# Substitutions in an antibody Fv modelled against a SWIM-type domain-containing protein

The target was a SWIM-type domain-containing protein, or possibly one domain of it. Its site combined a helical surface with neighbouring loops. The binder was an antibody Fv of 234 residues, comprising heavy-chain (HC) and light-chain (LC) variable domains.

Target sequence: MHSSVIGKIEKANRYARETDRISMDRLSVTFRGDNDTHRVSLEAETWNCNCHYFQSWQTCAHILALQKVLGGMLPEGAQTSLFPSAPESTTLAEPSRA

Starting design: VH: EVQLVESGGGLVQPGGSLRLSCAASGFTISDDIMHWVRQAPGKGLEWVASIAPELELASYADSVKGRFTISADTSKNTAYLQMNSLRAEDTAVYYCARLTPEKKKKKKTPIIKMYWGQGTLVTVSS VL: DIQMTQSPSSLSASVGDRVTITCRASQSINNNLAWYQQKPGKAPKLLIYSASSLESGVPSRFSGSRSGTDFTLTISSLQPEDFATYYCQQNKLFLYLTFGQGTKVEIK

Folding the sequences together gives this model.
Amino acid sequence: MHSSVIGKIEKANRYARETDRISMDRLSVTFRGDNDTHRVSLEAETWNCNCHYFQSWQTCAHILALQKVLGGMLPEGAQTSLFPSAPESTTLAEPSRA
Amino acid sequence: EVQLVESGGGLVQPGGSLRLSCAASGFTISDDIMHWVRQAPGKGLEWVASIAPELELASYADSVKGRFTISADTSKNTAYLQMNSLRAEDTAVYYCARLTPEKKKKKKTPIIKMYWGQGTLVTVSS
Amino acid sequence: DIQMTQSPSSLSASVGDRVTITCRASQSINNNLAWYQQKPGKAPKLLIYSASSLESGVPSRFSGSRSGTDFTLTISSLQPEDFATYYCQQNKLFLYLTFGQGTKVEIK
């Protein structure tokens, strides 16, 4: 009846697969880019990044990457991309993913 | 002075290849999104491909996917369209176009405008 | 995919007429719509951006409006230089553009 430690580990494994249980309200991260390190934040549904591209487009590669990594754990308004999840998808050099 | 100059068009046989170039001046293509848009004789405008060089993202219309490749050389400030396995229905004037935030101001929602080159003719015929 | 349905495909009008051209988006694109004028042998020329904002140097007889997913280009008093083909274009998706089929405006 007792193996509460084993049960807690198994429950944690199940929870880790059920990421729809998770809602991200805020984040602040250091993002190491190819040349520079950047600060990326989310407050409610508002993204911010100190990179040059964000200042022009109000999105950037750093935000897009975090949206992919965090997925449904983000608030719905923070998941919206000005760049579609491509129908087949993908970025440069991914031809078969059409 | 902002300019987009397309080149590389010409006559090619079906199954052949061409590479189109779009030489840009007056702005840095890595900051913007570049498009190829084509227009068959007497027909409407058809989007072909896009690239955001800074994001390393590219996209293609279904009609060209697997045959065409868009690329950018930021050191030459030039976008390219590599067209392989060309077909008669690829015959068109090909326009290079620039999509950019207006005046690059820091705003919550960018105002997006598109600017066009003069076009280059590609004819695919036996 | 976002489809743009433009109508009519052509129209005939006289100088001085009020002309309206419509586009409907298959889903919400907010104000991310542009209108272009194209004359034979020329690249498209931007008239209206953000659904209703007039491009610099474009005559004030051109205007754009939006109601939901329906967009309208209006020429309040058609001039001889306005005989051309007009296209709408969505740019909500920065890497996926879609154009309307075009509307040819002819003198009659």

Nothing was measured in the laboratory; structures and outcomes alike were computed. Residues are numbered sequentially along each chain, without an antibody numbering scheme. Binder residues carry the prefix HC or LC, and unprefixed residues belong to the target. Each variant was made from, and compared with, the best design up to that point, called the parent.

At the outset, the HC loops met the helical residues Y53, S56, W57, A61 and L64, together with the loop residues Q58, C60 and F83. CDR-L3 lay along the loop from L82 to P87 and also reached W57.

## LC L95M

My reading of the prediction for LC L95M was that it probably made no real difference to affinity. In CDR-L3, the leucine had packed against F83. Methionine, similarly hydrophobic but more flexible, kept that contact and reached the target's P95. Elsewhere, HC A58 gained a backbone hydrogen bond with A93, while HC P110 lost Q58. The exchange brought no net benefit, and the parent was kept.

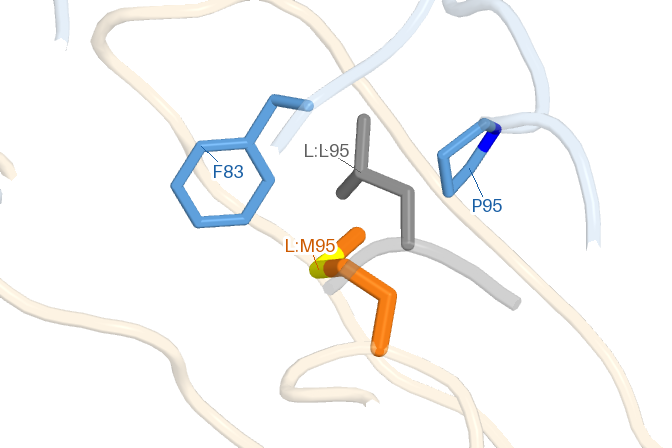
LC L95M is shown with target F83 and P95, with the old side chain in gray, the new one in orange and target residues in blue. Here and below, any dashes link polar atoms that lie close in one sampled model; the discussion ignores those that don't recur across predictions.

## HC P101F

The HC P101F variant, built from the same parent, was predicted to be a far weaker binder. The CDR-H3 proline had rested against S56 and W57, and with phenylalanine there was no reliable model of the complex. The larger ring may not have fitted, or the loop may have needed proline's backbone restraint. Proline was retained.

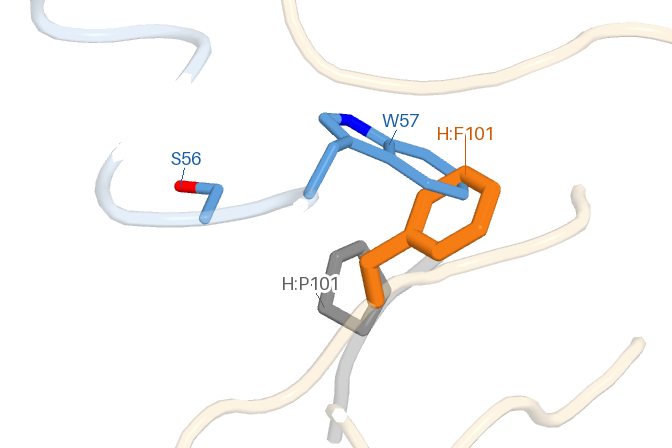
HC P101F is shown with target S56 and W57, with the variant superposed on the parent's pose.

## LC K92R

According to the prediction, LC K92R bound the target less well than the parent. Lysine and arginine both only grazed L82 from this CDR-L3 position, and both are positively charged. The contacts did not explain the loss, and the substitution was dropped.

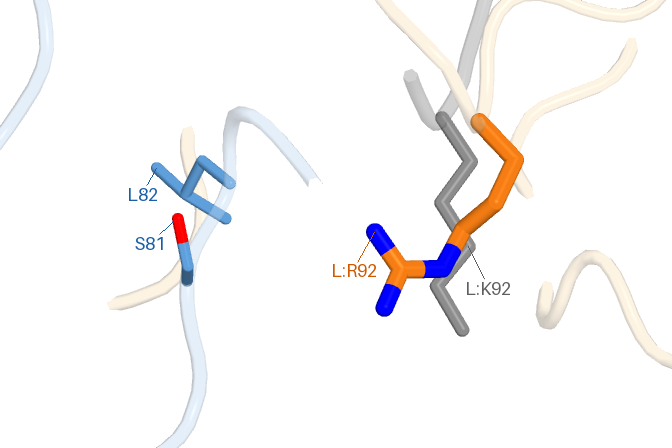
LC K92R is shown with target S81 and L82.

## HC E54I

By the model's reckoning, HC E54I was a weaker binder than the parent. The CDR-H2 glutamate had packed against Y53, whereas the isoleucine variant could not be placed with confidence. Glutamate can lay its methylene groups against a ring while keeping its charged tip in water, which a branched hydrocarbon cannot imitate. That difference may have mattered, and glutamate stayed.

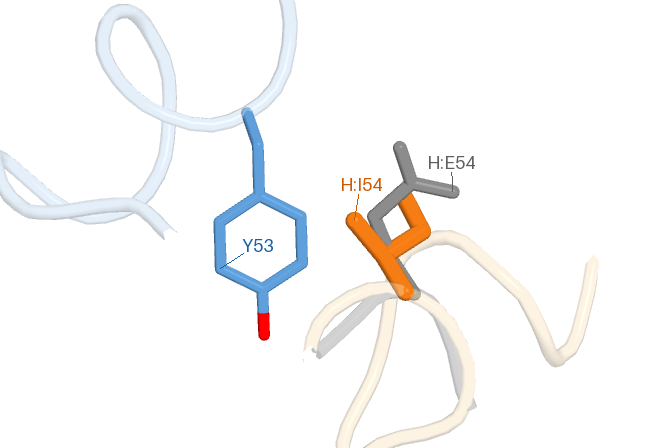
HC E54I is shown with target Y53, with the variant superposed on the parent's pose.

## HC P110H and LC L95D

For HC P110H with LC L95D, the prediction pointed to a probable loss of affinity. In a shifted pose, the CDR-H3 histidine only brushed Q55 and S56, whereas proline had packed on W57 and Q58. The LC aspartate kept F83 and added P84, but placed a charge against nonpolar rings. Either substitution could have been responsible, and neither was kept.

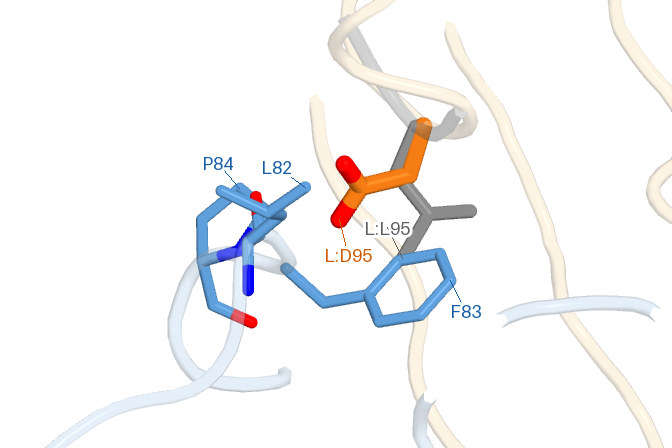
LC L95D is shown with target L82, F83 and P84, with the parent superposed on the new pose.

## HC A58T and HC K107T

Built from the still unchanged starting design, the variant combining HC A58T and HC K107T was the stronger binder in the prediction. The CDR-H2 alanine had grazed L92, and its threonine replacement made no persistent target contact. In CDR-H3, lysine and threonine both lay at the very edge of Q58. The pose shifted, and LC L93 gained packing on F83.

The benefit may have been indirect, through loop shape or the removal of a charge from a lysine-rich CDR-H3, but it could not be assigned to either substitution. Both were carried forward in the new parent.

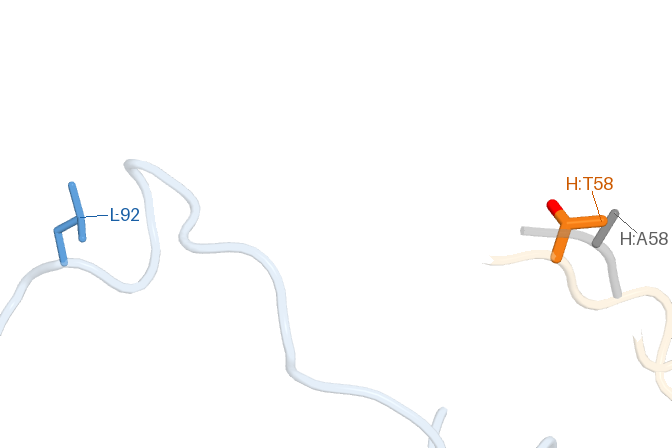
HC A58T is shown with target L92.

## LC L95I

The prediction had LC L95I binding less well than this new parent. The leucine now packed on L82 and F83 and formed a backbone hydrogen bond with L82. Isoleucine held no lasting target contact. As the pose moved, LC F94 also lost its backbone bond to L82, and LC L93 lost both L82 and F83. Since methionine had been tolerated earlier, branching next to the backbone may have been the difficulty. Leucine was retained.

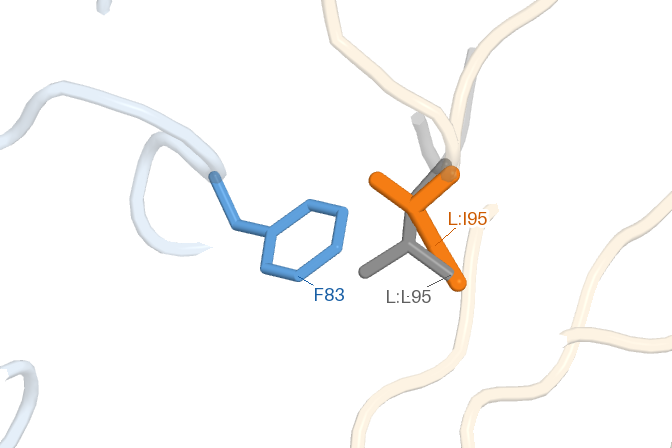
LC L95I is shown with target F83, with the parent superposed on the new pose.

## HC I112L

As the model judged it, HC I112L was about as good a binder as the parent. Both isomers packed against W57 from CDR-H3, offering similar hydrocarbon surfaces to the indole ring. The parent remained unchanged.

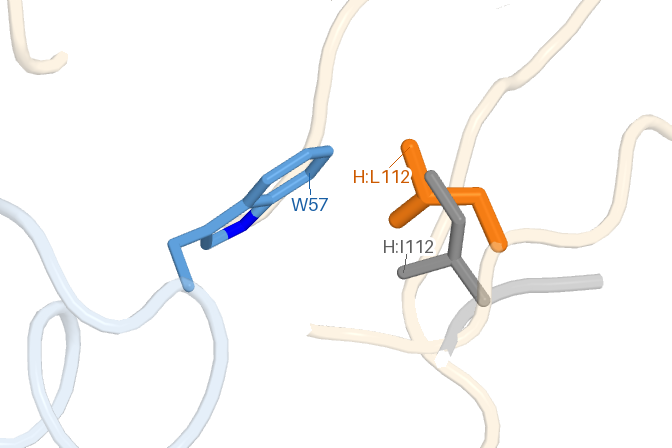
HC I112L is shown with target W57.

## LC F94P

I read the prediction for LC F94P as a probable gain in affinity. Phenylalanine had packed on W57 and L82 and made a backbone hydrogen bond with L82. Proline gave up that bond but contacted W57, L82 and F83 together.

In the shifted pose, HC I33 and HC L55 gained F83, and HC P110 gained L82. Packing was lost between HC L99 and W57, LC L93 and F83, and LC Y96 and P84. The compact, rigid ring plausibly let the target loop settle closer to the HC. This variant became the parent.

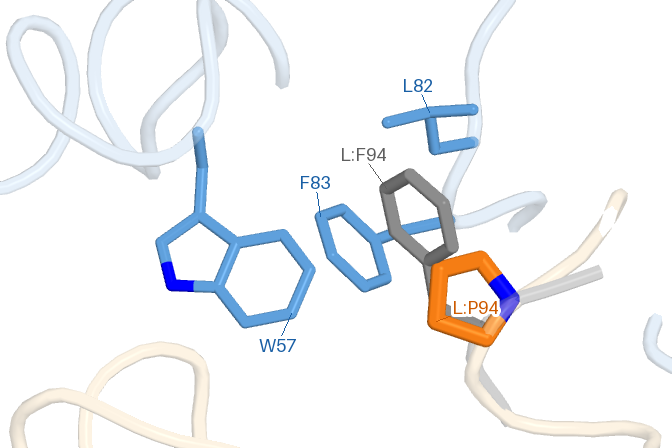
LC F94P is shown with target W57, L82 and F83, with the parent superposed on the new pose.

## HC E54L

HC E54L was introduced into that parent and gave a far weaker predicted binder. Leucine still packed on Y53, but the pose shifted, separating HC L57 from F83 and LC L93 from L82. Together with the isoleucine result, this suggested that nonpolar contact with Y53 could not replace glutamate's polar end. The substitution was discarded.

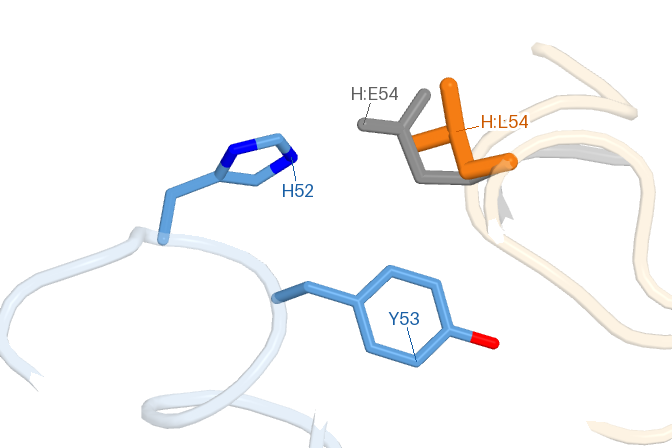
HC E54L is shown with target H52 and Y53, with the parent superposed on the new pose.

## HC A52K

According to the prediction, HC A52K bound far less well than the parent. The CDR-H2 alanine had made only marginal contact with Y53, and the lysine variant had no dependable pose. A long, charged side chain may have been hard to accommodate so near the aromatic surface. Alanine was kept.

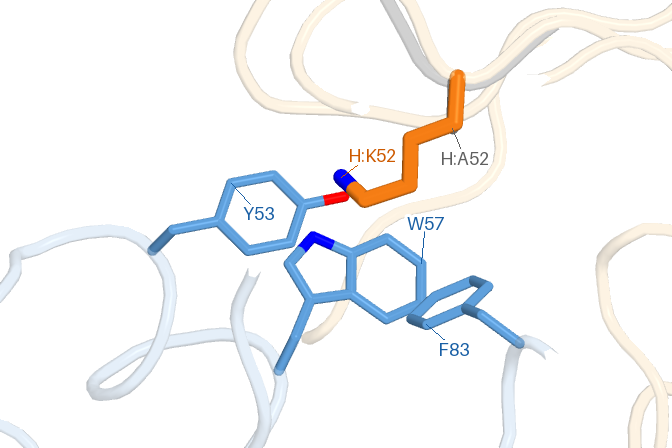
HC A52K is shown with target Y53, W57 and F83, with the variant superposed on the parent's pose.

## HC E54D and LC Y96K

By the model's estimate, HC E54D with LC Y96K was a much weaker binder than the parent. Aspartate preserved the charge and the Y53 contact, with a shorter reach. The CDR-L3 lysine found no stable partner, whereas tyrosine had packed on P87, a commonly favorable pairing of rings. The pose moved, LC L93 lost L82, and LC P94 lost W57. The two effects could not be separated, and neither substitution was adopted.

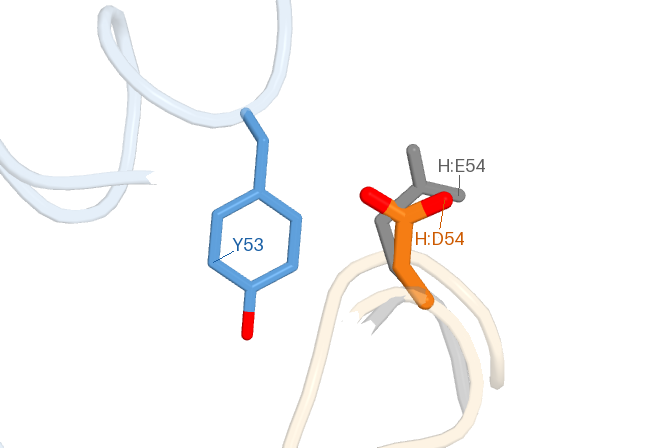
HC E54D is shown with target Y53, with the parent superposed on the new pose.

## HC D31A

For HC D31A, my reading was a probable large loss in predicted affinity. This CDR-H1 position kept its backbone hydrogen bond to W57, and alanine even added packing on Y53. The pose nevertheless shifted, and LC L93 lost L82. Aspartate may have contributed through its charge or by shaping the loop, although the contacts showed neither role. It was retained.

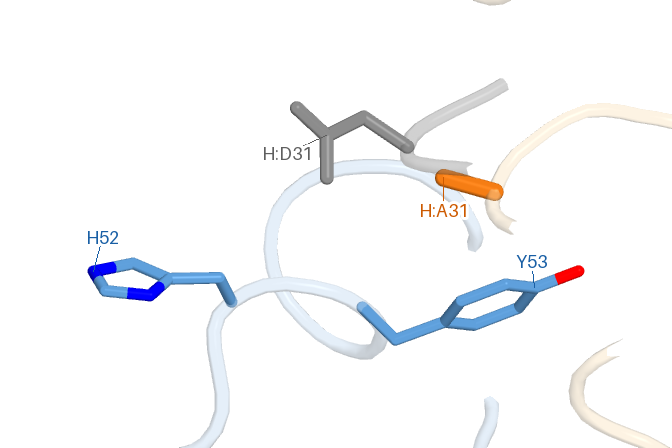
HC D31A is shown with target H52 and Y53.

## HC I112M and LC P94N

The variant carrying HC I112M and LC P94N, built from the same parent, was computed to be far the weaker binder. Methionine maintained the packing on W57. Asparagine kept W57 and F83 but lost L82, as did LC L93 in the altered pose. A polar amide seemed poorly suited to this hydrophobic cluster, though methionine's share of the loss was unknown. Both were dropped.

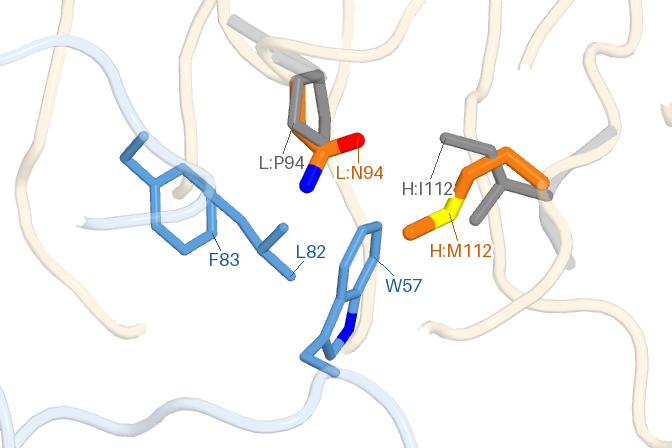
LC P94N and HC I112M are shown with target W57, L82 and F83, with the parent superposed on the new pose.

## HC D31G

In the prediction, HC D31G bound less well than the parent, although the loss was smaller than with alanine. Again the backbone bond to W57 survived, the pose shifted, and LC L93 lost L82. Both results suggested a role for the aspartate side chain beyond that bond, and it stayed in place.

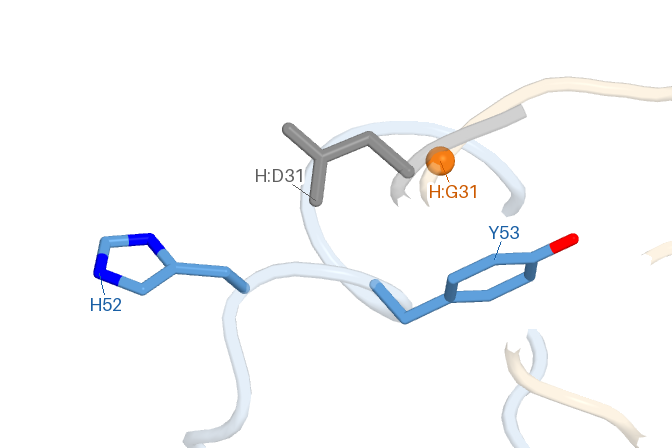
HC D31G is shown with target H52 and Y53.

## HC I112L

By the model's reckoning, HC I112L was this time a stronger binder than the parent. Leucine packed on W57 just as isoleucine had, so the contacts alone did not explain the gain, although the pose shifted. The same substitution had been neutral before LC F94P was introduced. Because both positions touched W57, the proline may have changed which isomer fitted best. This variant became the parent.

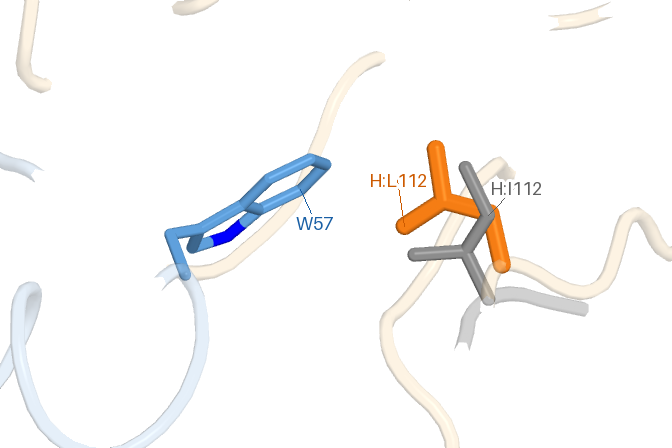
HC I112L is shown with target W57.

## HC A52I and HC P101L

I took the prediction for HC A52I with HC P101L to mean a probable large loss of affinity. The alanine had grazed Y53 and the proline had packed on S56 and W57, but the variant yielded no trustworthy pose. Larger residues had already fared badly at each position alone, so crowding at either was plausible. The parent was kept.

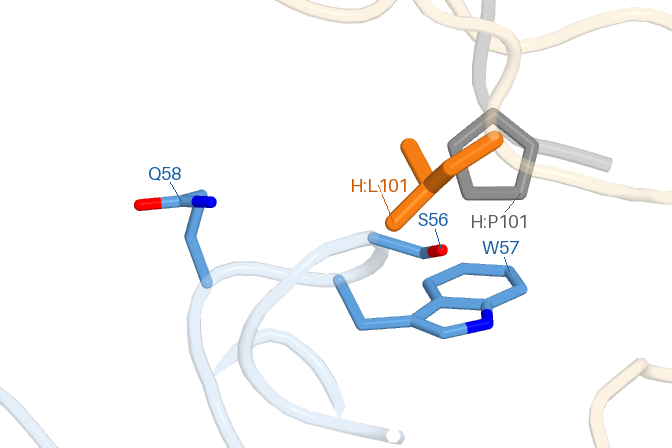
HC P101L is shown with target S56, W57 and Q58, with the variant superposed on the parent's pose.

## HC L99F and LC P94Y

Built from that parent, the variant with HC L99F and LC P94Y was a far weaker binder in the model. In CDR-H3, phenylalanine only skimmed W57, as leucine had. Tyrosine kept W57 and L82 but lost F83. In the shifted pose, LC Y94 and LC L95 formed backbone hydrogen bonds with L82, and LC L93 gained S81 and F83.

However, HC I33 and HC L55 lost F83, and HC P110 lost L82, the very contacts gained with LC F94P. This suggested that HC packing on the target loop was worth more than the backbone bonds, although an effect of HC L99F could not be excluded. Neither substitution was kept.

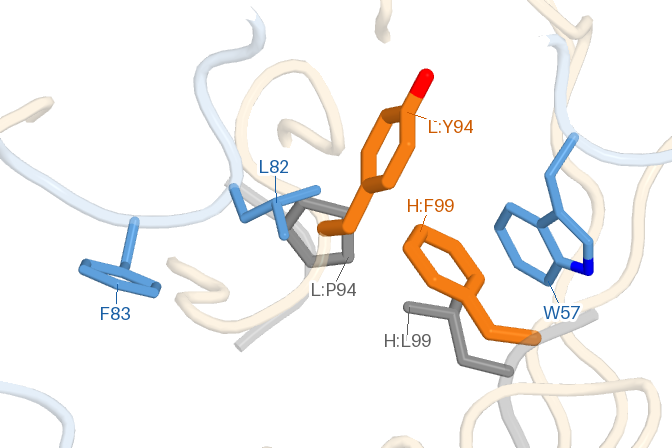
LC P94Y and HC L99F are shown with target W57, L82 and F83.

## The final design

The best design carried HC A58T, HC K107T, HC I112L and LC F94P. It was predicted to bind far better than the starting design, and its interface was modelled with confidence.

Final design: VH: EVQLVESGGGLVQPGGSLRLSCAASGFTISDDIMHWVRQAPGKGLEWVASIAPELELTSYADSVKGRFTISADTSKNTAYLQMNSLRAEDTAVYYCARLTPEKKKKTKTPILKMYWGQGTLVTVSS VL: DIQMTQSPSSLSASVGDRVTITCRASQSINNNLAWYQQKPGKAPKLLIYSASSLESGVPSRFSGSRSGTDFTLTISSLQPEDFATYYCQQNKLPLYLTFGQGTKVEIK

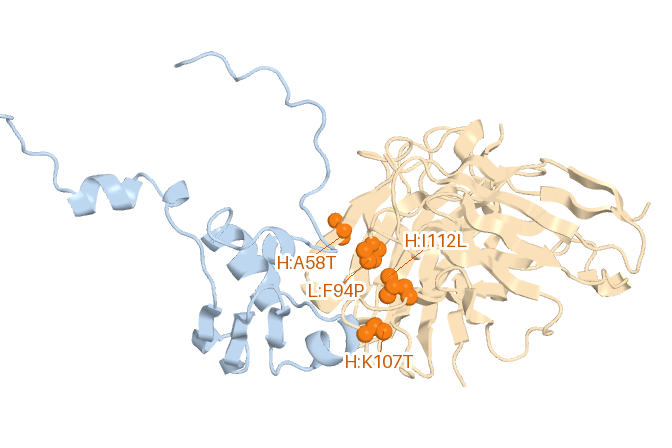
The whole final complex is shown with the target in pale blue, the binder in pale orange and the side chains that differ from the start as orange spheres.

## What the target wanted from a binder

The predictions favored compact, nonpolar side chains around W57, L82 and F83. W57 was surrounded by HC I33, HC P101, HC P110, HC L112 and LC P94, while F83 was met by HC I33, HC L55, HC L57, LC P94 and LC L95. HC L55 also covered Y53, C60, A61 and L64, and LC L93 and LC Y96 rested on P84 and P87. Proline was preferred at HC 101 and LC 94, leucine at HC 112 once LC P94 was present, and leucine at LC 95, where methionine was also tolerated.

Near Y53, the predictions favored a small residue at HC 52, glutamate at HC 54, and aspartate at HC 31, whose backbone bonded to W57. The two threonines were supported only as a pair. HC E56 remained near the like-charged D34, a possible liability that was not tested.

The changes disfavored were added bulk at HC 52 or HC 101, aliphatic replacements for HC E54, removal of the HC D31 carboxylate, isoleucine at LC 95 and arginine at LC 92. Extra contacts or hydrogen bonds did not in themselves improve predicted binding, which was best when both chains packed together around W57 and F83.